The target was a YD repeat-containing protein from Flavobacteriaceae.

Target sequence: MKRILFLFTASLLFLACSNDDNNGSENPQELKIKKYTSISFDANGTPNGEMVEYFFDENGKKTKDHIIDAFYDYFWEYAYNDFGQITRKAHNHLNYPVDFVENYYYDQNSRPWVVFRDWDADGIDMDSISFSYQPQQINVQWFTPTQERTEFYYNTTDVLTAVKHIGDLGIVSDEIITYDSTLNITNLNLTTDYFNLEINHTYEYDVKINPFYEEFHNYPFNTYYYGYLFDHSLFISPSNATKITRTGTDTSENYVLEITFQYNDSDYPISSETKKDGVLFSRATYEYY

Starting binder sequence: MEEIKKVLRKYGAVKYVIEDILEIVEKYKKNGTKEELLEELKKRYRYIEGSEFVPYLVAELAS

Co-folded model of the target and the binder:
């Protein structure tokens, strides 16, 4: 059984970076999410013990993740500079000190420049990831010891349309992102040349407000250096996905997700339920300031 | 094994998760098949940040 919770968890961990401390909106009726909680179920409809909690401050910045999966119980914590840009992301197990840290640095134009990753939080065995910028393209480069990079491609209105990864074993992968006229993602296609894999996601939406969109939609290029799967609809589509269909070369990994939302009077979700191939998979709650 | 470690680091796995995965890789190299390793990695990887093809990459590097 594939667990949606973990894919959302991975995506949200990458979406905490912020060059978008200007959320651009002074809508008096705009709600700010305070906490997101999701719990998972086994194939028999019984809670399986897995959970995700995301915590936000009054400025809309995610400050902490608490994640319990089948193997681990752990936290991510996030710190920001005075401009609302992430400067530190730190990991620890339940009841253990910080054991992995990313420190984020910005260029003179306030764009991500380099991330130093400290594997033991001890300042010794670190690696780095650097960012460089071209018109309609962002390049992300690893500096140890391979010629690996990720290239993010944008259209003329600054919408992300493709991600190319060039890396290990000479493997090239391509992600192509398609949108409707309201900027909801309608299709995400991933191919790799070495494994002859293709994975495709399609999306259907309601017309209500995605509470993650304003904070996270301008940030996907900072988080894609780890990979880029179907979690864009949760964060970079202005509406909430009500159906997600995955198909691919390995047909045993195919599924259909159906998501049902309950909304408050401001058109923000307060709860949701996801069924995977017709079977209860997860339930989430949304709390606002 | 260093090459696998570097891949897992690139895709965001923290040290104790990497150590767990390297242990699994060693176990299946001694007493298993690539296909069995791939299936175990798919279970573990879904709790680690990264792309959907990383289990395939790790299984390939292990063989």
């Amino acid at each position: 059984m594939k667990r949606i919770l973990f894919l959302f968890t991975a995506s949200l961990l990458f979406l905490a970076c912020s060059n978008d401390d200007n959320n651009g909106s002074e809508n008096p009726q705009e709600l700010k999410i305070k906490k997101y909680t999701s719990i998972s179920f086994d194939a028999n409809g019984t809670p399986n013990g897995e959970m995700v909690e995301y915590f936000f401050d009054e400025n809309g910045k995610k400050t902490k993740d608490h994640i319990i999966d089948a193997f681990y119980d752990y936290f991510w914590e996030y710190a920001y500079n005075d401009f609302g840009q992430i400067t530190r992301k730190a990991h620890n197990h339940l009841n253990y000190p910080v054991d992995f840290v990313e420190n984020y640095y910005y260029d003179q134009n306030s764009r991500p420049w380099v991330v130093f990753r400290d594997w033991d939080a001890d300042g010794i065995d670190m690696d780095s990831i650097s960012f460089s910028y071209q018109p309609q393209q962002i390049n992300v480069q690893w500096f140890t010891p391979t010629q690996e990079r990720t290239e993010f491609y944008y259209n003329t209105t600054d919408v992300l349309t493709a991600v190319k990864h060039i890396g290990d074993l000479g493997i090239v992968s391509d992600e192509i992102i398609t949108y409707d006229s309201t900027l909801n993602i309608t299709n995400l296609n991933l191919t790799t040349d070495y494994f002859n894999l293709e994975i495709n996601h399609t999306y259907e939406y309601d017309v209500k407000i995605n509470p993650f969109y304003e904070e996270f939609h301008n940030y996907p290029f900072n988080t894609y250096y780890y990979g880029y799967l179907f979690d864009h609809s949760l964060f970079i589509s202005p509406s909430n996905a009500t159906k997600i269909t995955r198909t691919g070369t390995d047909t045993s990994e195919n599924y259909v997700l159906e998501i049902t939302f309950q909304y408050n009077d401001s058109d923000y979700p307060i709860s949701s339920e996801t069924k995977k191939d017709g079977v209860l998979f997860s339930r989430a709650t949304y709390e606002y300031y | 094994m260093e090459e696998i470690k570097k891949v897992l680091r690139k895709y965001g796995a923290v040290k104790y998760v990497i150590e767990d995965i390297l242990e699994i890789v060693e176990k299946y190299k001694k007493n298993g098949t690539k296909e069995e390793l791939l299936e175990e990695l798919k279970k573990r990887y879904r709790y680690i940040e990264g792309s959907e093809f990383v289990p395939y990459l790790v299984a390939e590097l292990a063989s």

All structures and outcomes described here were computed, and none rests on a binding measurement.

## Candidate 1: Gly50Glu/Glu52Trp

The binder was modified through Gly50Glu/Glu52Trp, and its predicted affinity held about steady. In this binder loop, Glu50 added contact with target Tyr226, while Trp52 exchanged a salt bridge to target Arg246 for a largely hydrophobic patch (Leu190, Thr192, Leu197, Ile199 and Tyr228). The binder repositioned and its Glu60 lost a hydrogen bond to target Tyr194, so gains and losses may have cancelled. Neither mutation was kept.

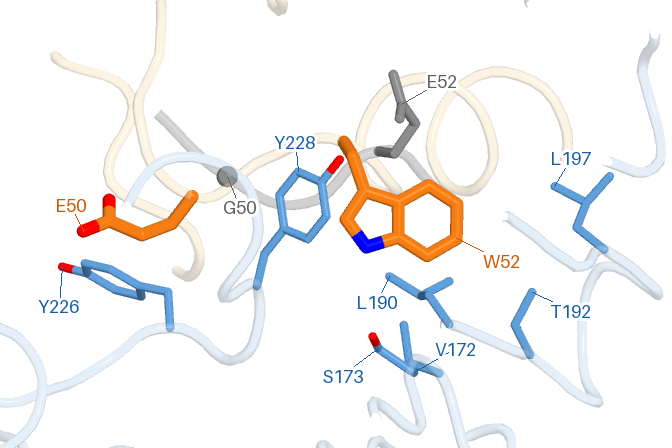
Gly50Glu/Glu52Trp near target Leu190, Leu197, Tyr226 and Tyr228, with old side chains in gray, new ones in orange and target residues in blue. Throughout, dashed lines are the polar contacts of just the one model drawn; the discussion ignores those that don't recur across predictions.

## Candidate 2: Ile48Phe

Ile48Phe likely favored complex formation. Neither side chain at this helix 3 position touched the target consistently, but the neighboring binder Tyr47 gained contact with target Tyr72. The larger ring may have acted indirectly by adjusting how the helix sat. This candidate became the best design so far.

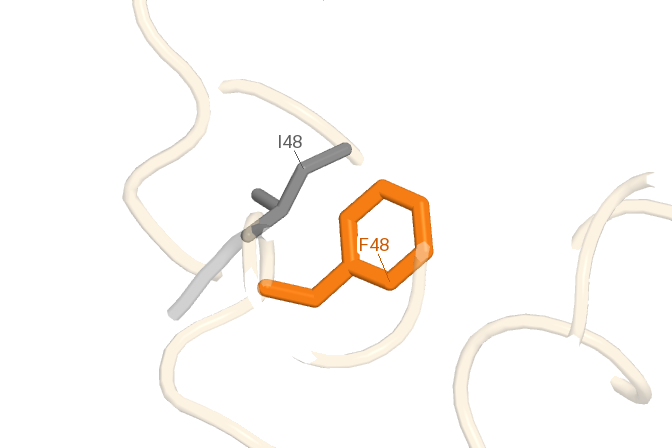
Ile48Phe, with the old binder overlaid on the new pose and no target residue near enough to draw.

## Candidate 3: Ser51Glu

For Ser51Glu, binding was predicted to worsen. The small loop serine had rested against target Tyr228, whereas glutamate only grazed the like-charged target Asp231. The binder moved, and its Tyr47 left target Tyr72 and Tyr74, suggesting that a longer, acidic side chain fitted poorly here. Ser51 was retained.

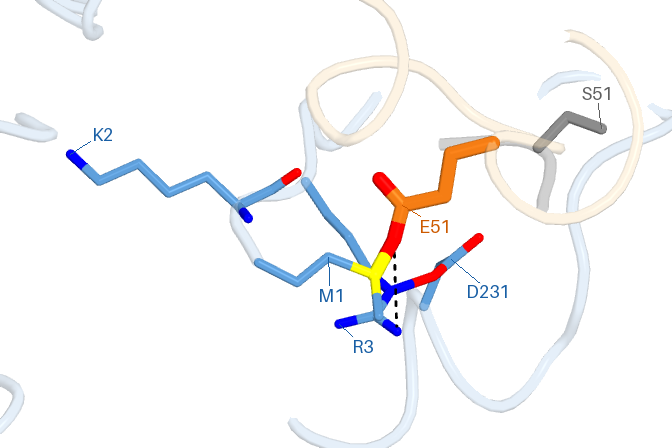
Ser51Glu near target Asp231, with the old binder overlaid on the new pose.

## Candidate 4: Tyr56Phe

Following Tyr56Phe, the modelled complex was less stable. Tyrosine in binder helix 4 had lain against target Phe195 and Leu197, while phenylalanine, lacking the hydroxyl, reached only Phe195. This small difference in contacts did not clearly explain the decline. The mutation was discarded.

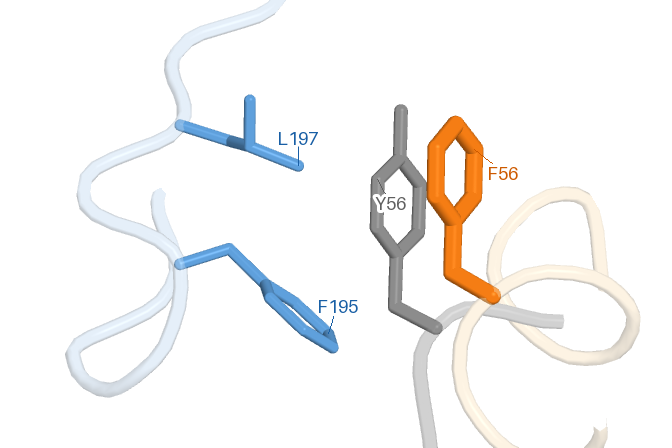
Tyr56Phe beside target Phe195 and Leu197.

## Candidate 5: Val17Glu

Applied to binder helix 2, Val17Glu was predicted to be roughly neutral for binding. Both side chains contacted target Tyr72, glutamate presumably through its methylene groups. Elsewhere, binder Glu49 gained contact with target Phe230, while binder Lys10 lost its backbone hydrogen bond to target Arg117. Val17 stayed.

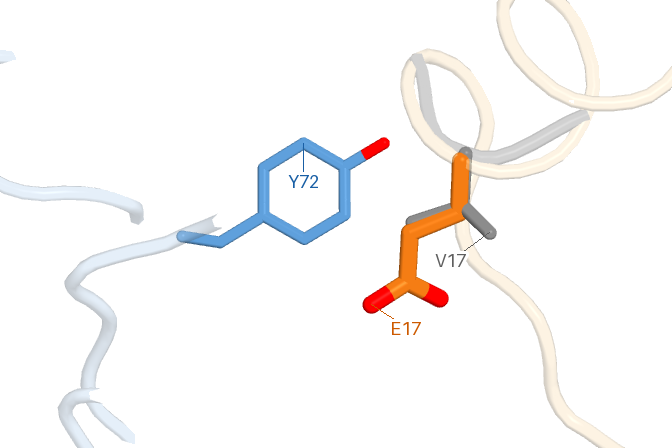
Val17Glu beside target Tyr72.

## Candidate 6: Leu57Met

With Leu57Met in helix 4, the binder's computed affinity changed little. Methionine lost leucine's contact with target Asp168 but kept that with Phe195, suggesting that either hydrophobic side chain could cover the ring. Binder Tyr47 also traded target Tyr72 and Tyr74 for a hydrogen bond to target Glu50. The mutation was not carried forward.

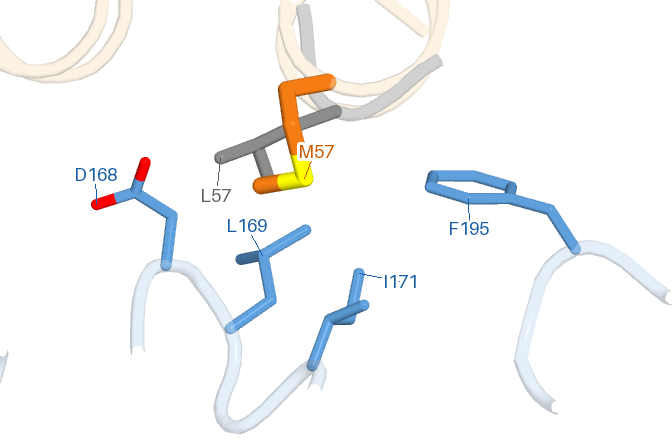
Leu57Met near target Asp168, Leu169 and Phe195.

## Candidate 7: Phe53Ile

Phe53Ile was expected to favor complex formation. Phenylalanine in binder helix 4 had touched target His165, Ser173 and Tyr228, of which isoleucine kept only Tyr228. The gain therefore did not come from broader contact, and a compact aliphatic side chain may simply have fitted more easily. This became the best design so far.

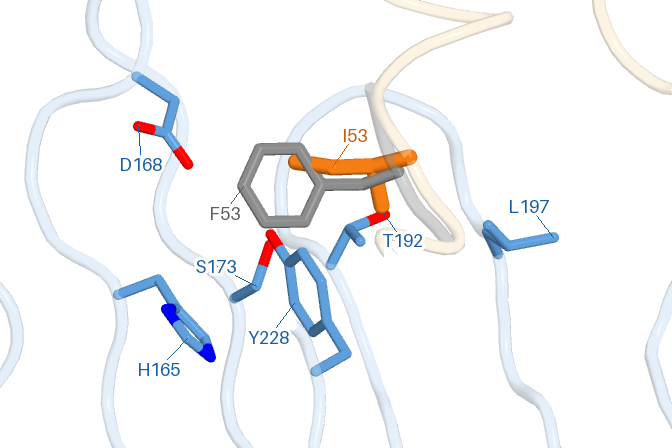
Phe53Ile among target His165, Ser173 and Tyr228.

## Candidate 8: Ala13Ile/Val14Pro

With Ala13Ile/Val14Pro, predicted binding improved. Binder Ile13, like alanine before it, only brushed target Trp119. Pro14 kept valine's contact with target His91 but lost Phe100, and binder Asp20 gained contact with target Tyr72. Proline may have stiffened the loop preceding helix 2, although neither mutation was tested alone. Both entered the best design so far.

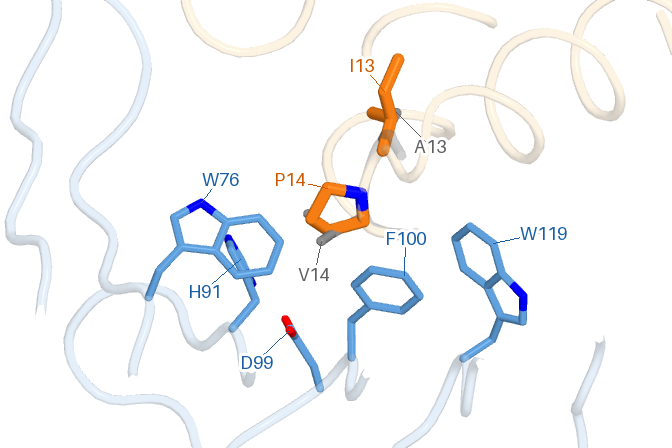
Ala13Ile/Val14Pro near target His91, Phe100 and Trp119.

## Candidate 9: Tyr47Asn/Pro55His

Following Tyr47Asn/Pro55His, the predicted complex was far less stable. In binder helix 3, Asn47 replaced tyrosine's aromatic contacts with target Tyr72 and Tyr74 by touching target Ile67 and hydrogen bonding to Asp69. Position 55, in helix 4, had no consistent target contact before or after. This candidate alone could not apportion the loss, and both mutations were dropped.

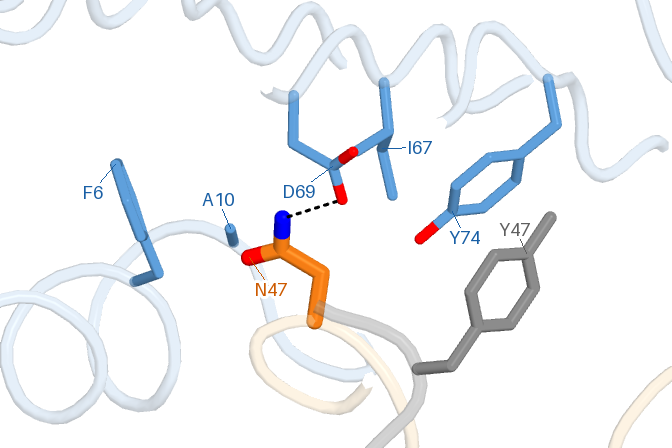
Tyr47Asn near target Ile67, Asp69 and Tyr74, with the old binder overlaid on the new pose.

## Candidate 10: Lys10Arg/Asp20Ala

Lys10Arg/Asp20Ala was predicted to be strongly detrimental to binding. In binder helix 1, Arg10 preserved lysine's contacts with target Arg117 and Trp142 and added salt bridges to Glu148 and Asp168. In helix 2, Ala20 lost aspartate's hydrogen bond to target Tyr72 and scarcely reached that residue. This loss may have outweighed the new charge pairs, but the mutations were not separated. Neither was kept.

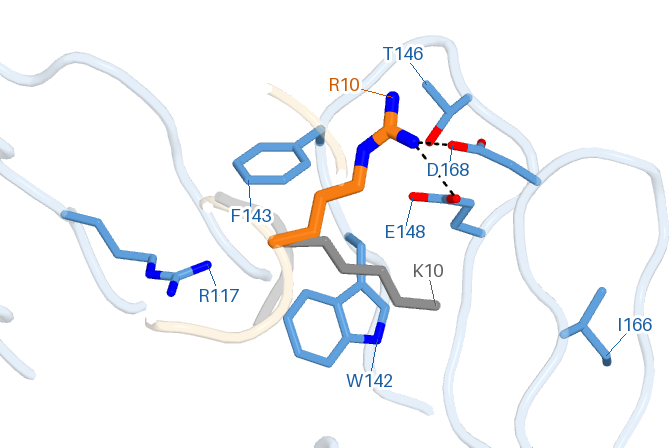
Lys10Arg among target Arg117, Trp142, Glu148 and Asp168.

## Candidate 11: Lys10Ile

When the binder was modified through Lys10Ile, its predicted affinity fell. Isoleucine contacted target Trp142, Thr144 and Glu148, and the backbone hydrogen bond moved from target Arg117 to Trp142. Binder Glu60 also lost its hold on target Tyr194. A flexible, positive side chain may have suited this partly acidic site better than a branched hydrophobic one. Lys10 remained.

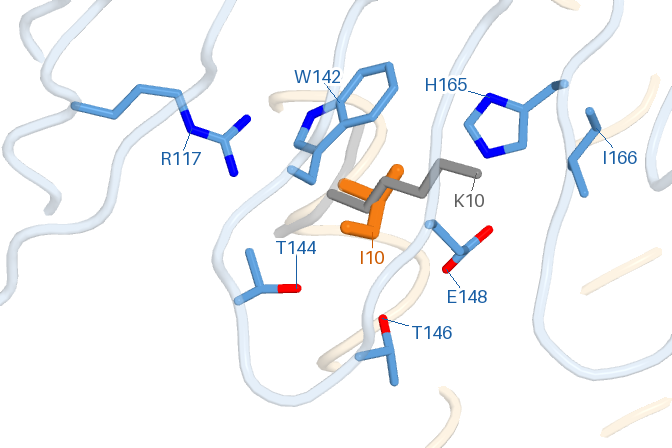
Lys10Ile near target Arg117, Trp142, Thr144 and Glu148.

## Candidate 12: Tyr56Arg

Tyr56Arg likely left complex formation largely unaffected. Arginine gave up target Phe195 and Leu197 and found no lasting partner. However, the binder settled differently, with its Ile13 backbone hydrogen bonding to target Trp119 and its Pro14 meeting target Trp76 and Phe100, which may have compensated. The mutation was not adopted.

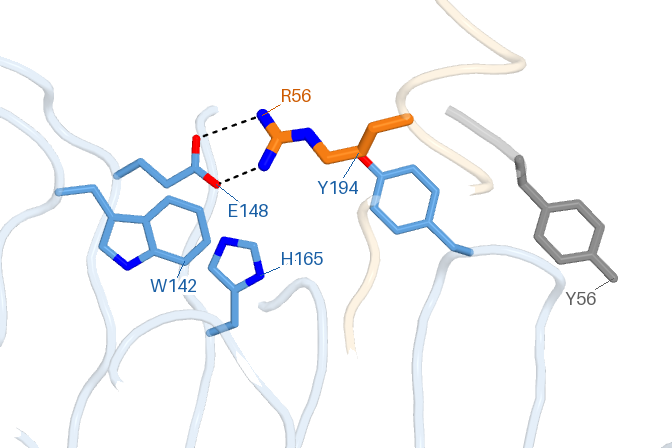
Tyr56Arg with target Trp142, Glu148, His165 and Tyr194, the old binder overlaid on the new pose.

## Candidate 13: Pro55His

For Pro55His alone, computed binding worsened sharply. Neither residue engaged the target consistently, yet binder Lys15 lost close contact with target Asp120, and binder Glu52 with target Ile199. Proline may have shaped the start of helix 4 and thereby positioned its neighbors. This mutation could have accounted for the decline in candidate 9, leaving the effect of Tyr47Asn unresolved. Pro55 was retained.

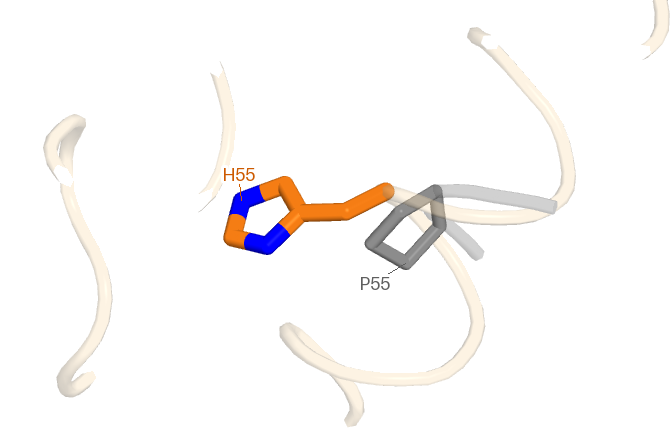
Pro55His, with no target residue near enough to draw.

## Candidate 14: Arg44Leu

Following Arg44Leu, the complex was predicted to be less stable. Both side chains in binder helix 3 lay against target Phe71, so the contacts did not explain the result. Arginine's charge may have suited the aromatic ring and nearby acidic residues better. The mutation was discarded.

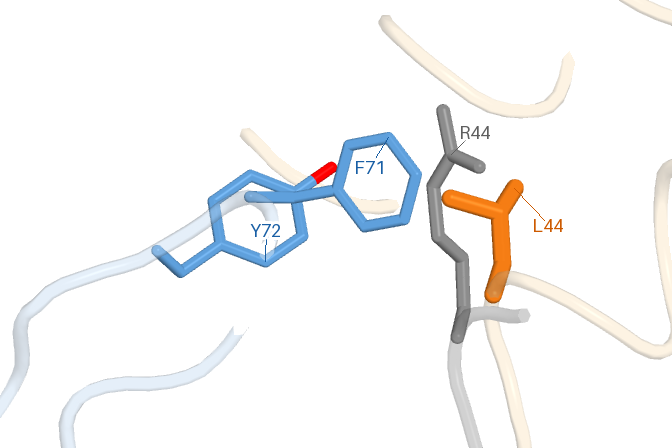
Arg44Leu beside target Phe71 and Tyr72.

## Final design and target preferences

The best design overall was candidate 8, carrying Ala13Ile, Val14Pro, Ile48Phe and Phe53Ile. It was predicted to bind far better than the starting binder, with a confidently modelled interface.

Final binder sequence: MEEIKKVLRKYGIPKYVIEDILEIVEKYKKNGTKEELLEELKKRYRYFEGSEIVPYLVAELAS

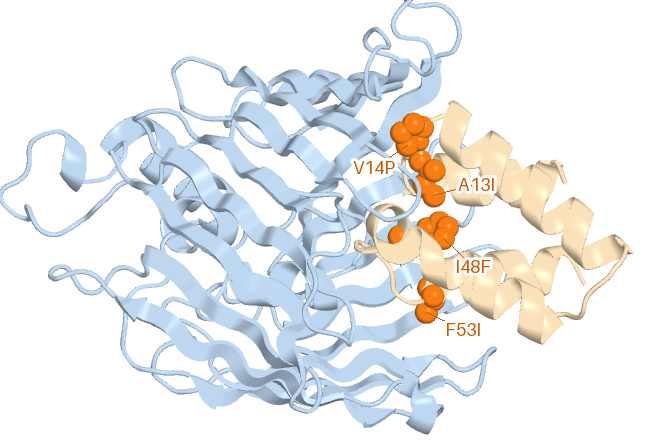
The final complex, with the target in pale blue, the binder in pale orange and side chains differing from the start as orange spheres.

The predictions favored a binder that covered the target's aromatic residues and paired with its charges. Binder Tyr16, Val17, Asp20 and Tyr47 surrounded target Tyr72, with Asp20 providing a hydrogen bond, and Arg44 was preferred to leucine at target Phe71. Binder Arg9 and Lys15 formed salt bridges in the acidic region of target Asp120, Asp125 and Asp127, while Lys10 lay against target Trp142. Further salt bridges joined binder Lys42 to target Glu253, Arg46 to target Glu50, and Glu52 to target Arg246. In helix 4, binder Tyr56, Leu57 and Glu60 covered the target's Tyr194, Phe195 and Leu197 patch.

The models also favored aliphatic isoleucine at binder position 53, the Ile13/Pro14 pair, and Phe48 and Pro55, although these last two lacked consistent target contact. Glutamate at 17, methionine at 57 and arginine at 56 were tolerated without benefit. The predictions argued against glutamate at 51, isoleucine at 10, phenylalanine at 56, the Lys10Arg/Asp20Ala pair and especially histidine at 55. Extra contacts alone did not reliably improve predicted binding.